# Reshaping a minibinder for 2-C-methyl-D-erythritol 2,4-cyclodiphosphate synthase

The binder covers a patch of helices and loops on its target, 2-C-methyl-D-erythritol 2,4-cyclodiphosphate synthase, where hydrophobic side chains lie among charged ones. It is 64 residues long and meets this surface with its second and third helices.

Target sequence: MNPLRIGHGYDLHRLEPGLPLVVCGERLEHDRGCAAHSDGDVVYHAVTDAILGALAQEDIGQLFPDDAPEWKDADSRLFVAEAVRRMHTAGYTLGNIDVTVILQRPKMSPHKAAMRDNLVALLQTDPGNVNLKAKTHEKVDSLGDNRSIACHVVVLLQTT

Starting binder: GEIDEEKVKKMLEKFSDDDLIELALRLYRYLRSGKPSEEEKEYARQFIKIVNKEMRRRRRRKRQ

Folding the sequences together gives this model.
């Protein structure tokens, strides 16, 4: 058993007028939100894939296919919870996690503490293991034009 | 068999968010287990959809 495993997750969603914007479990007030089949939480999706990737298992789309109607409009907490269950079953706990959200508007800084607390609870870890960063895209491309939101996640898993 | 959505919704009112997540994931694992018939799979899929709907309803209430 490898004592340490690295995983990376990436997710991107279109932002469209009149839809809700949910990021890391927090609803942000904005005139645009994620066009998605689930709740559109780009952070929870990327966190899920990072953990699954560290386990060398199926990705979120393979476990929860978009052609399976039971997952339409699903709460993304379900996806994170399944990834955590698989991590624990495989004999790993979270070492640390570093989250980067790319969003031109709105500002995320007022929400970062709540977002971190949400991740700590879902990942069953200590606050010192969780970091969340927000960046604009300097008004470049769809991310900079507020037409999309993206998230990168890196995790380190360690044996229990 | 055809699921009685209103009966399930009423039953779920007593569940915590954590209970709802666990229930959905137990049904998910059941679907993948190879044990259920196609009819039983369809019932479980409908059940999961109702659980997901309840979780979304609770999220909206927290924000409103």
């Amino acid at each position: 058993m490898n004592p340490l495993r690295i995983g990376h997750g990436y997710d991107l969603h279109r932002l469209e007028p009149g839809l809700p914007l949910v990021v890391c479990g927090e609803r942000l007030e904005h005139d645009r939100g994620c066009a998605a089949h689930s709740d559109g939480d780009v952070v929870y999706h990327a966190v899920t894939d990072a953990i699954l990737g560290a386990l060398a298992q199926e990705d979120i789309g393979q476990l929860f296919p978009d052609d399976a109607p039971e997952w339409k409009d699903a709460d993304s907490r379900l996806f994170v919870a399944e990834a955590v269950r698989r991590m624990h079953t495989a004999g790993y706990t979270l070492g640390n996690i570093d989250v980067t959200v790319i969003l031109q508007r709105p500002k995320m800084s007022p929400h970062k503490a709540a977002m971190r607390d949400n991740l700590v609870a879902l990942l069953q870890t200590d606050p010192g293991n969780v970091n969340l960063k927000a960046k604009t895209h300097e008004k470049v491309d769809s991310l900079g034009d507020n037409r999309s939101i993206a998230c990168h996640v890196v995790v380190l898993l360690q044996t229990t | 068999g055809e699921i009685d959505e209103e009966k399930v919704k009423k039953m779920l009112e007593k569940f915590s968010d954590d209970d709802l997540i666990e229930l959905a994931l137990r049904l998910y694992r059941y679907l993948r287990s190879g044990k259920p018939s196609e009819e039983e799979k369809e019932y479980a899929r409908q059940f999961i959809k109702i659980v997901n709907k309840e979780m979304r309803r609770r999220r909206r209430r927290k924000r409103q």

All structures and outcomes here are computed, with none measured experimentally. Each variant is made from and compared with the reference, the best design so far. Residues belong to the binder unless marked as the target's.

## 1. Leu25

Which direction does binding move with alanine in place of Leu25?

Prediction: Downward. Leu25, on helix 2, rests against target Leu78, Ala81 and Glu82. Alanine only grazes that leucine, and Met55 loses contact with it, suggesting that this spot needs hydrophobic bulk.

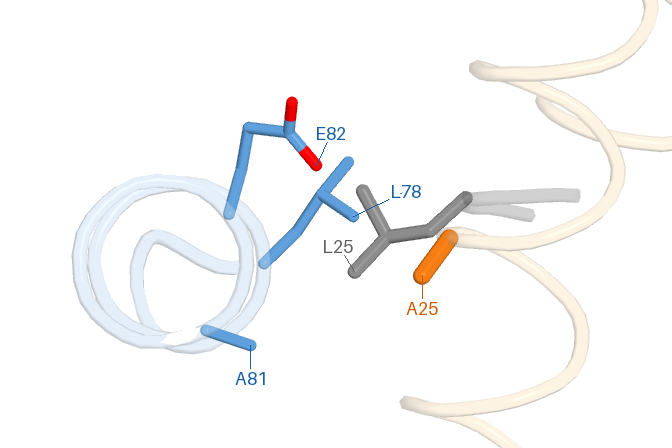
Alanine (orange) in place of Leu25 (gray), with target Leu78, Ala81 and Glu82 (blue). Here and below, any dashes link polar atoms that lie close in one sampled model; the text follows the consensus of the predictions, so the two can differ.

## 2. Ala24

Does the variant with glutamine in place of Ala24 show enhanced affinity over the reference?

Prediction: No, comparable. Alanine sits against target Leu78, which glutamine merely brushes. Ile21 and Met55 also lose that leucine, at little apparent cost. Ala24 stays.

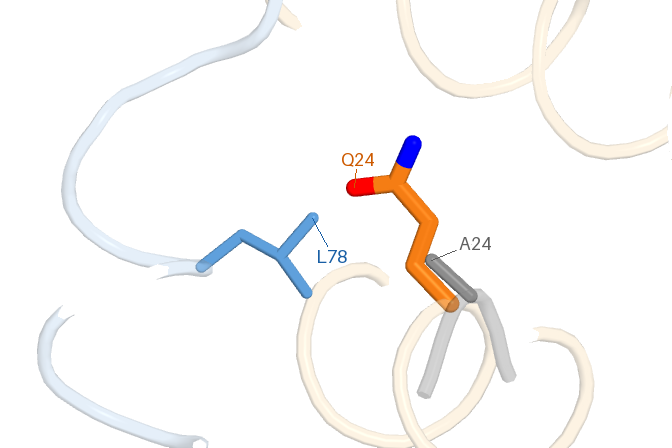
Glutamine in place of Ala24, beside target Leu78.

## 3. Arg45 and Ile48

Suppose helix 3 has lysine in place of Arg45 and asparagine in place of Ile48. Is the binder poorer?

Prediction: Yes, poorer. Lysine touches target Glu70 without arginine's salt bridge, and polar asparagine hardly reaches isoleucine's partners, target Glu70 and Trp71. Either swap could be responsible.

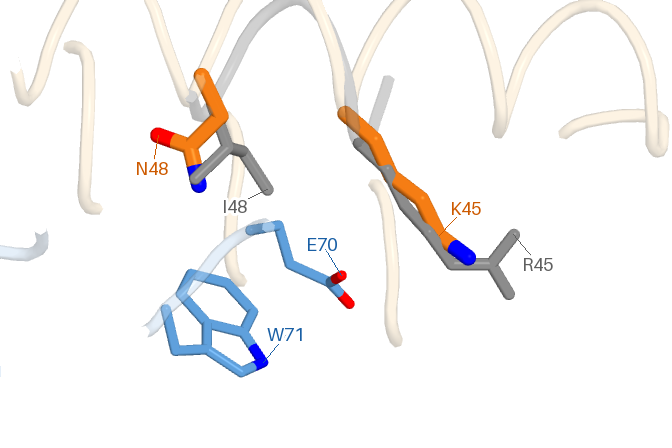
Lysine in place of Arg45 and asparagine in place of Ile48, near target Glu70 and Trp71.

## 4. Ile21 and Tyr28

Would glycine in place of Ile21 and glutamate in place of Tyr28 make binding worse or better?

Prediction: Far worse. The variant cannot be placed reliably on the target. In the reference, Ile21 meets target Leu78 and Tyr28 covers target Leu63, Phe64 and Trp71, so lost hydrophobic contact is a plausible cause.

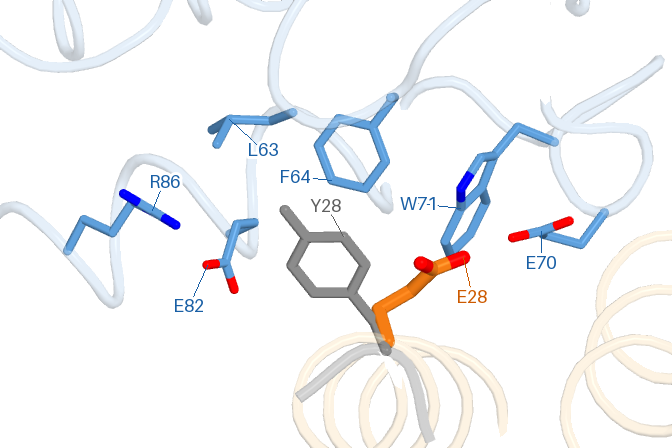
Glutamate in place of Tyr28, overlaid on the earlier pose, near target Leu63, Phe64 and Trp71.

## 5. Ile21

How would you describe the impact on binding of tyrosine in place of Ile21?

Prediction: Negative, most likely. Tyrosine keeps target Leu78 and adds target Asp75 and Arg77. However, Asp17 loses its salt bridge and Leu25 loses target Ala81 and Glu82, as though the larger ring displaces its neighbours.

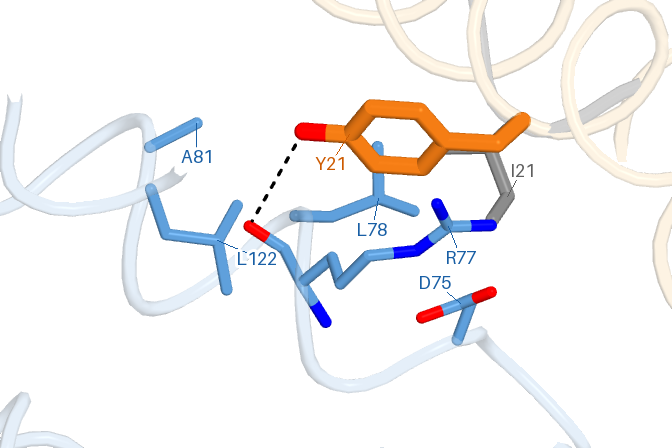
Tyrosine in place of Ile21, with the old binder overlaid on the new pose, near target Asp75, Arg77 and Leu78.

## 6. Arg29 and Arg59

Which way does binding move with glutamine in place of Arg29 and glutamate in place of Arg59?

Prediction: Sharply downward. No dependable bound arrangement emerges. In the reference, Arg29 touches target Arg85, while Arg59 forms salt bridges with target Asp39 and Asp75. Glutamate may repel those acids, though neither swap is tested alone.

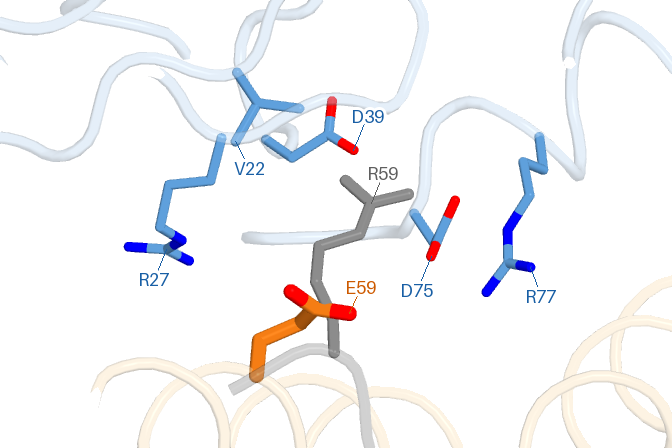
Glutamate in place of Arg59, near target Asp39, Asp75 and Arg77.

## 7. Ile48

Does methionine in place of Ile48 enhance affinity?

Prediction: No, it diminishes it. Methionine retains target Trp71 but loses target Glu70, while Ile21 and Met55 lose target Leu78. Isoleucine's branched shape probably fits better.

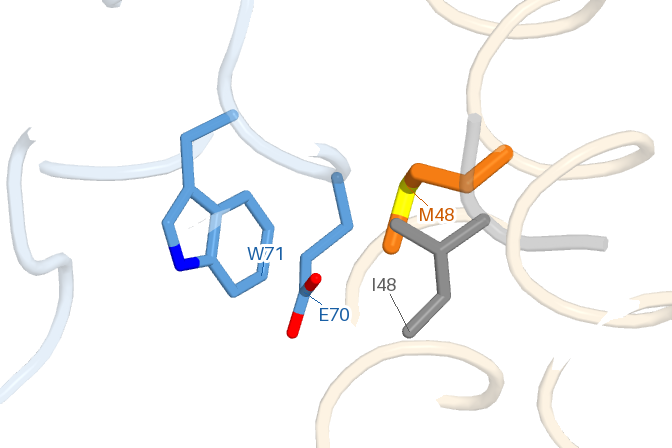
Methionine in place of Ile48, beside target Glu70 and Trp71.

## 8. Arg29

Suppose glutamate stands in place of Arg29. Does the binder become poorer?

Prediction: Yes, poorer. A close approach of like charges gives way to a salt bridge with target Arg85. That looks favorable, so the contacts do not explain the result.

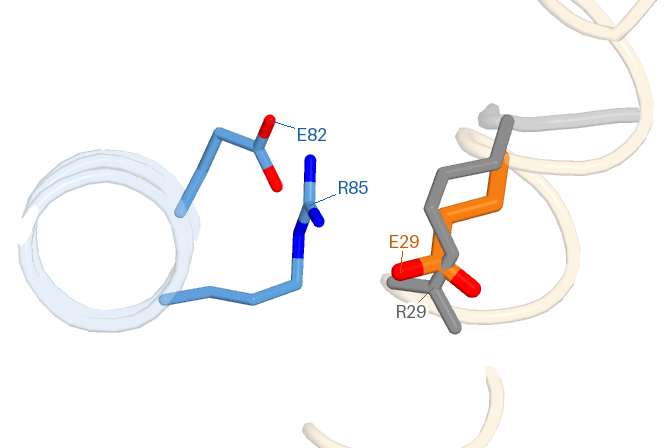
Glutamate in place of Arg29, near target Glu82 and Arg85.

## 9. Asp17

Hypothetically, would glutamate in place of Asp17 make binding worse or better?

Prediction: Neither. Both acids form a salt bridge from helix 2 to target Arg77, so the extra length seems unimportant. Asp17 stays.

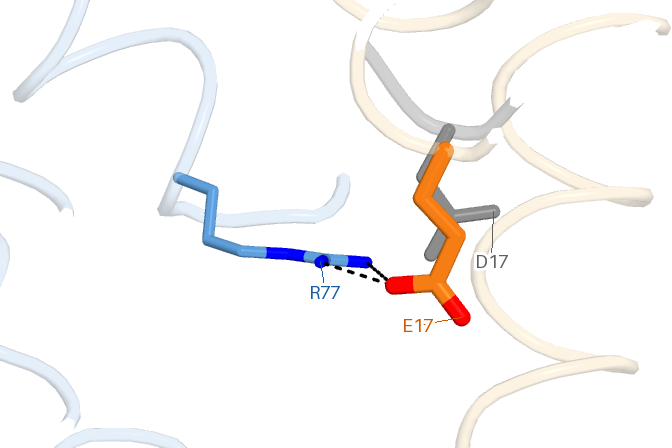
Glutamate in place of Asp17, beside target Arg77.

## 10. Tyr28 and Arg56

What is the impact on binding of lysine in place of Tyr28 and phenylalanine in place of Arg56?

Prediction: Negligible, most likely. Lysine preserves tyrosine's hydrogen bond to the target Leu63 backbone and its hydrophobic contacts, suggesting that a ring is optional. Phenylalanine gives up arginine's contact with target Asp73. Neither swap is kept.

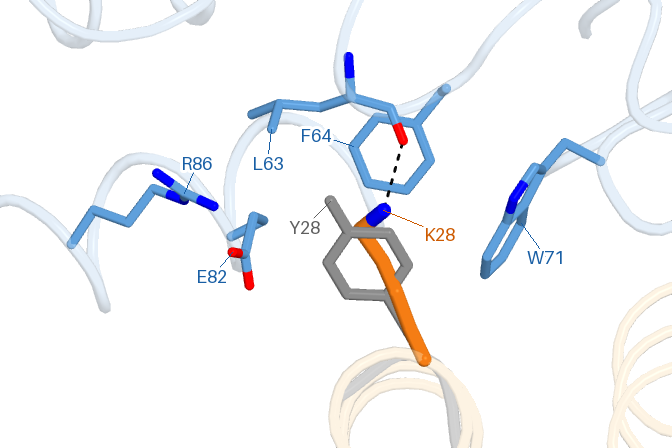
Lysine in place of Tyr28, near target Leu63, Phe64 and Trp71.

## 11. Tyr28

Which direction does binding move with arginine in place of Tyr28?

Prediction: Upward. Arginine keeps the backbone hydrogen bond and still lies against target Leu63, Phe64 and Trp71. Its new salt bridge with target Glu82 probably helps, despite target Arg86 nearby, and Leu25 now reaches target Phe64. This variant becomes the reference.

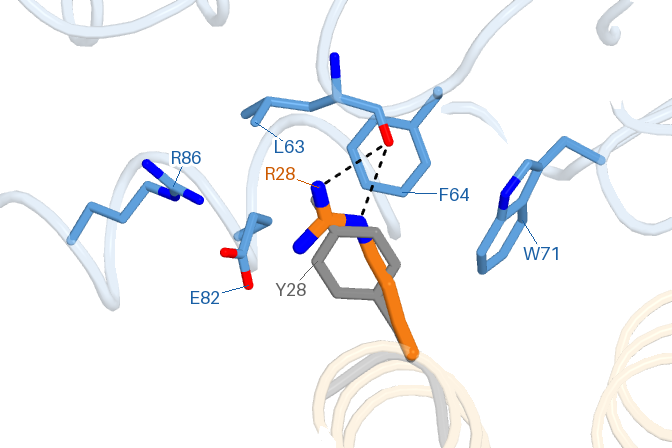
Arginine in place of Tyr28, near target Leu63, Phe64, Trp71 and Glu82.

## 12. Ile48 and Arg56

Is affinity enhanced with tyrosine in place of Ile48 and lysine in place of Arg56?

Prediction: No, greatly diminished. The binder's placement becomes uncertain. Tyrosine may crowd target Glu70 and Trp71, where isoleucine fits, but losing Arg56's hydrogen bond to the target Asp73 backbone could also contribute.

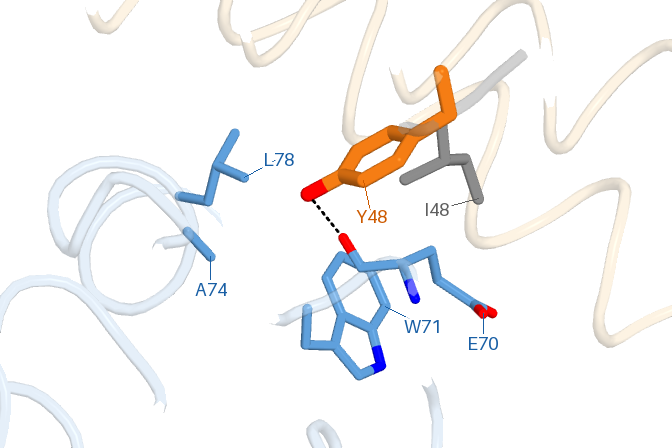
Tyrosine in place of Ile48, near target Glu70 and Trp71.

## 13. Arg32

Suppose helix 2 carries tyrosine in place of Arg32. Is this a poorer binder?

Prediction: No, a better one. Arg32 has no stable partner in the reference, whereas tyrosine hydrogen-bonds to target Glu70 and Trp71, its rigid ring presumably positioning the hydroxyl. Leu31 also gains contact with target Glu70. Tyr32 is carried forward.

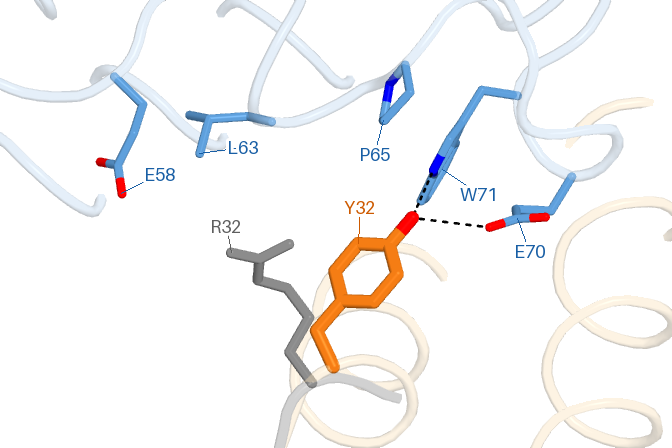
Tyrosine in place of Arg32, near target Glu70 and Trp71.

## 14. Leu31

Would tyrosine in place of Leu31 make binding worse or better?

Prediction: Worse. Leucine's contact with target Glu70 disappears, along with Tyr32's hydrogen bonds and Arg28's salt bridge. The added bulk seems to unsettle this part of helix 2.

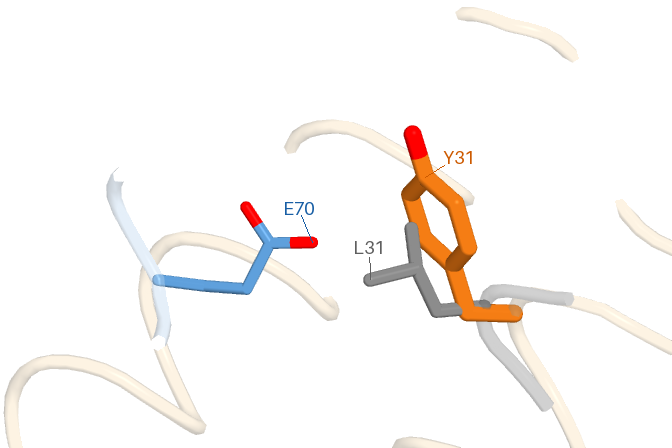
Tyrosine in place of Leu31, with target Glu70.

## 15. Asp17 and Arg29

How would you describe the effect on binding of glycine in place of Asp17 and glutamate in place of Arg29?

Prediction: Negative, most likely. Glycine removes the salt bridge to target Arg77, and glutamate holds no lasting contact with target Arg85. The glutamate is unfavorable alone in variant 8, so glycine's share is unclear.

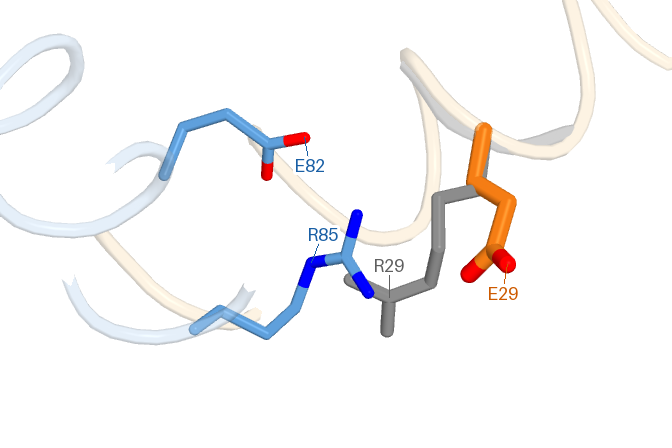
Glutamate in place of Arg29, with target Glu82 and Arg85.

## 16. Glu22 and Arg26

Where does binding move with aspartate in place of both Glu22 and Arg26?

Prediction: Upward. Neither original helix 2 residue steadily engages the target, but both aspartates form salt bridges with target Arg85, which now touches Leu25 instead of Arg29. Complementary charge probably helps, and both swaps join the reference.

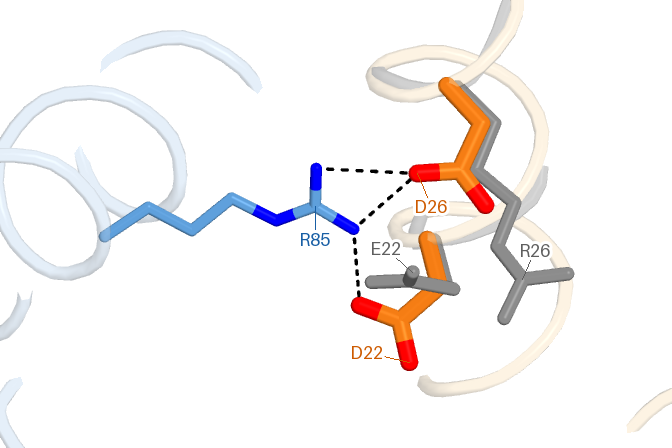
Aspartates in place of Glu22 and Arg26, beside target Arg85.

## 17. Asn52 and Arg63

Does the variant with valine in place of Asn52 and tryptophan in place of Arg63 show enhanced affinity?

Prediction: Yes, enhanced. On helix 3, valine keeps contact with target Ala74 but forfeits a hydrogen bond to the target Glu70 backbone. Tryptophan lies against target Val22 and Arg27, removing a like-charge pairing with the latter. Either swap may supply the gain, and both are kept.

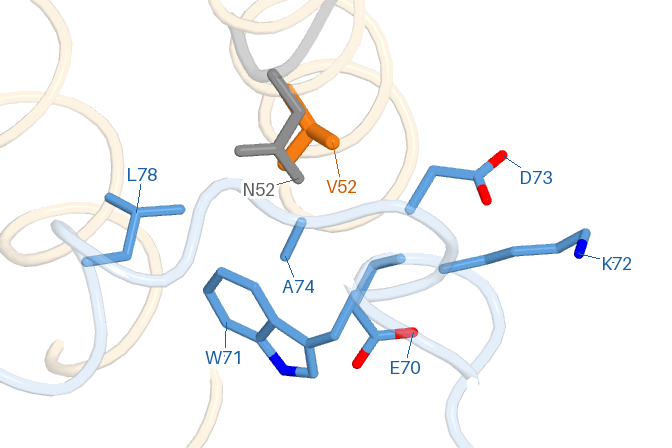
Valine in place of Asn52, near target Glu70 and Ala74.

## 18. Ala44 and Lys49

Suppose helix 3 has threonine in place of Ala44 and glutamine in place of Lys49. Is the binder poorer?

Prediction: No, about as good as before. Neither residue at position 44 engages the target. Lys49 touches target Pro69 and Glu70, while glutamine hydrogen-bonds to their backbone and that of target Lys72. These added bonds bring no evident benefit, and the reference stands.

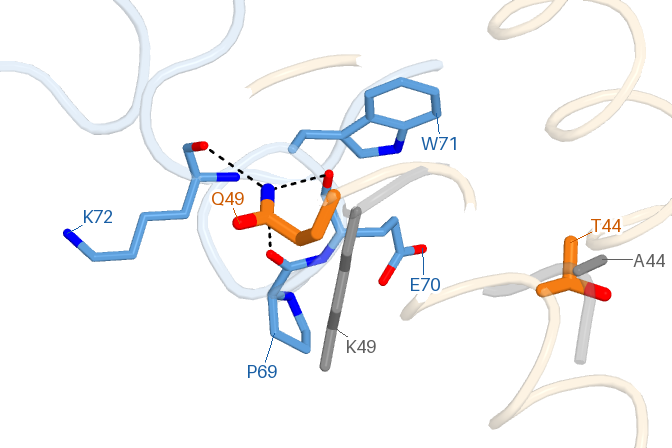
Threonine in place of Ala44 and glutamine in place of Lys49, with target Pro69, Glu70 and Lys72.

## What does this target want from a binder?

The best design is variant 17, predicted to bind far better than the start. It carries the new residues Asp22, Asp26, Arg28, Tyr32, Val52 and Trp63.

Final binder: GEIDEEKVKKMLEKFSDDDLIDLALDLRRYLYSGKPSEEEKEYARQFIKIVVKEMRRRRRRKWQ

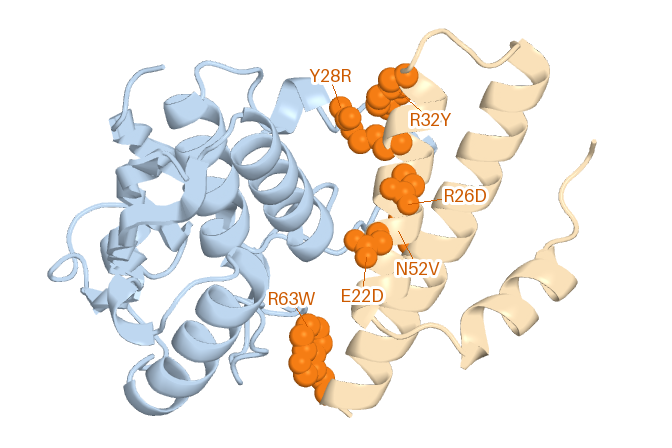
The final complex, with the target pale blue, the binder pale orange and side chains changed from the start as orange spheres.

The predictions favor a closely fitted hydrophobic center: Ile21 and Leu25 against target Leu78, and branched Ile48 against target Trp71. Position 28 suits arginine, which spans hydrophobic surface and pairs with target Glu82, while position 32 suits a hydrogen-bonding tyrosine.

Around that center, they favor complementary charges: an acid at 17 for target Arg77, aspartates at 22 and 26 for target Arg85, and probably Arg59 for target Asp39 and Asp75. Hydrophobic Val52 and Trp63 are favored as a pair.

They disfavor shrinking Leu25 to alanine, tyrosine at 21 or 31, glutamate at 29, and every tested variant that replaces Ile48. A new salt bridge or hydrogen bond does not by itself ensure better predicted binding.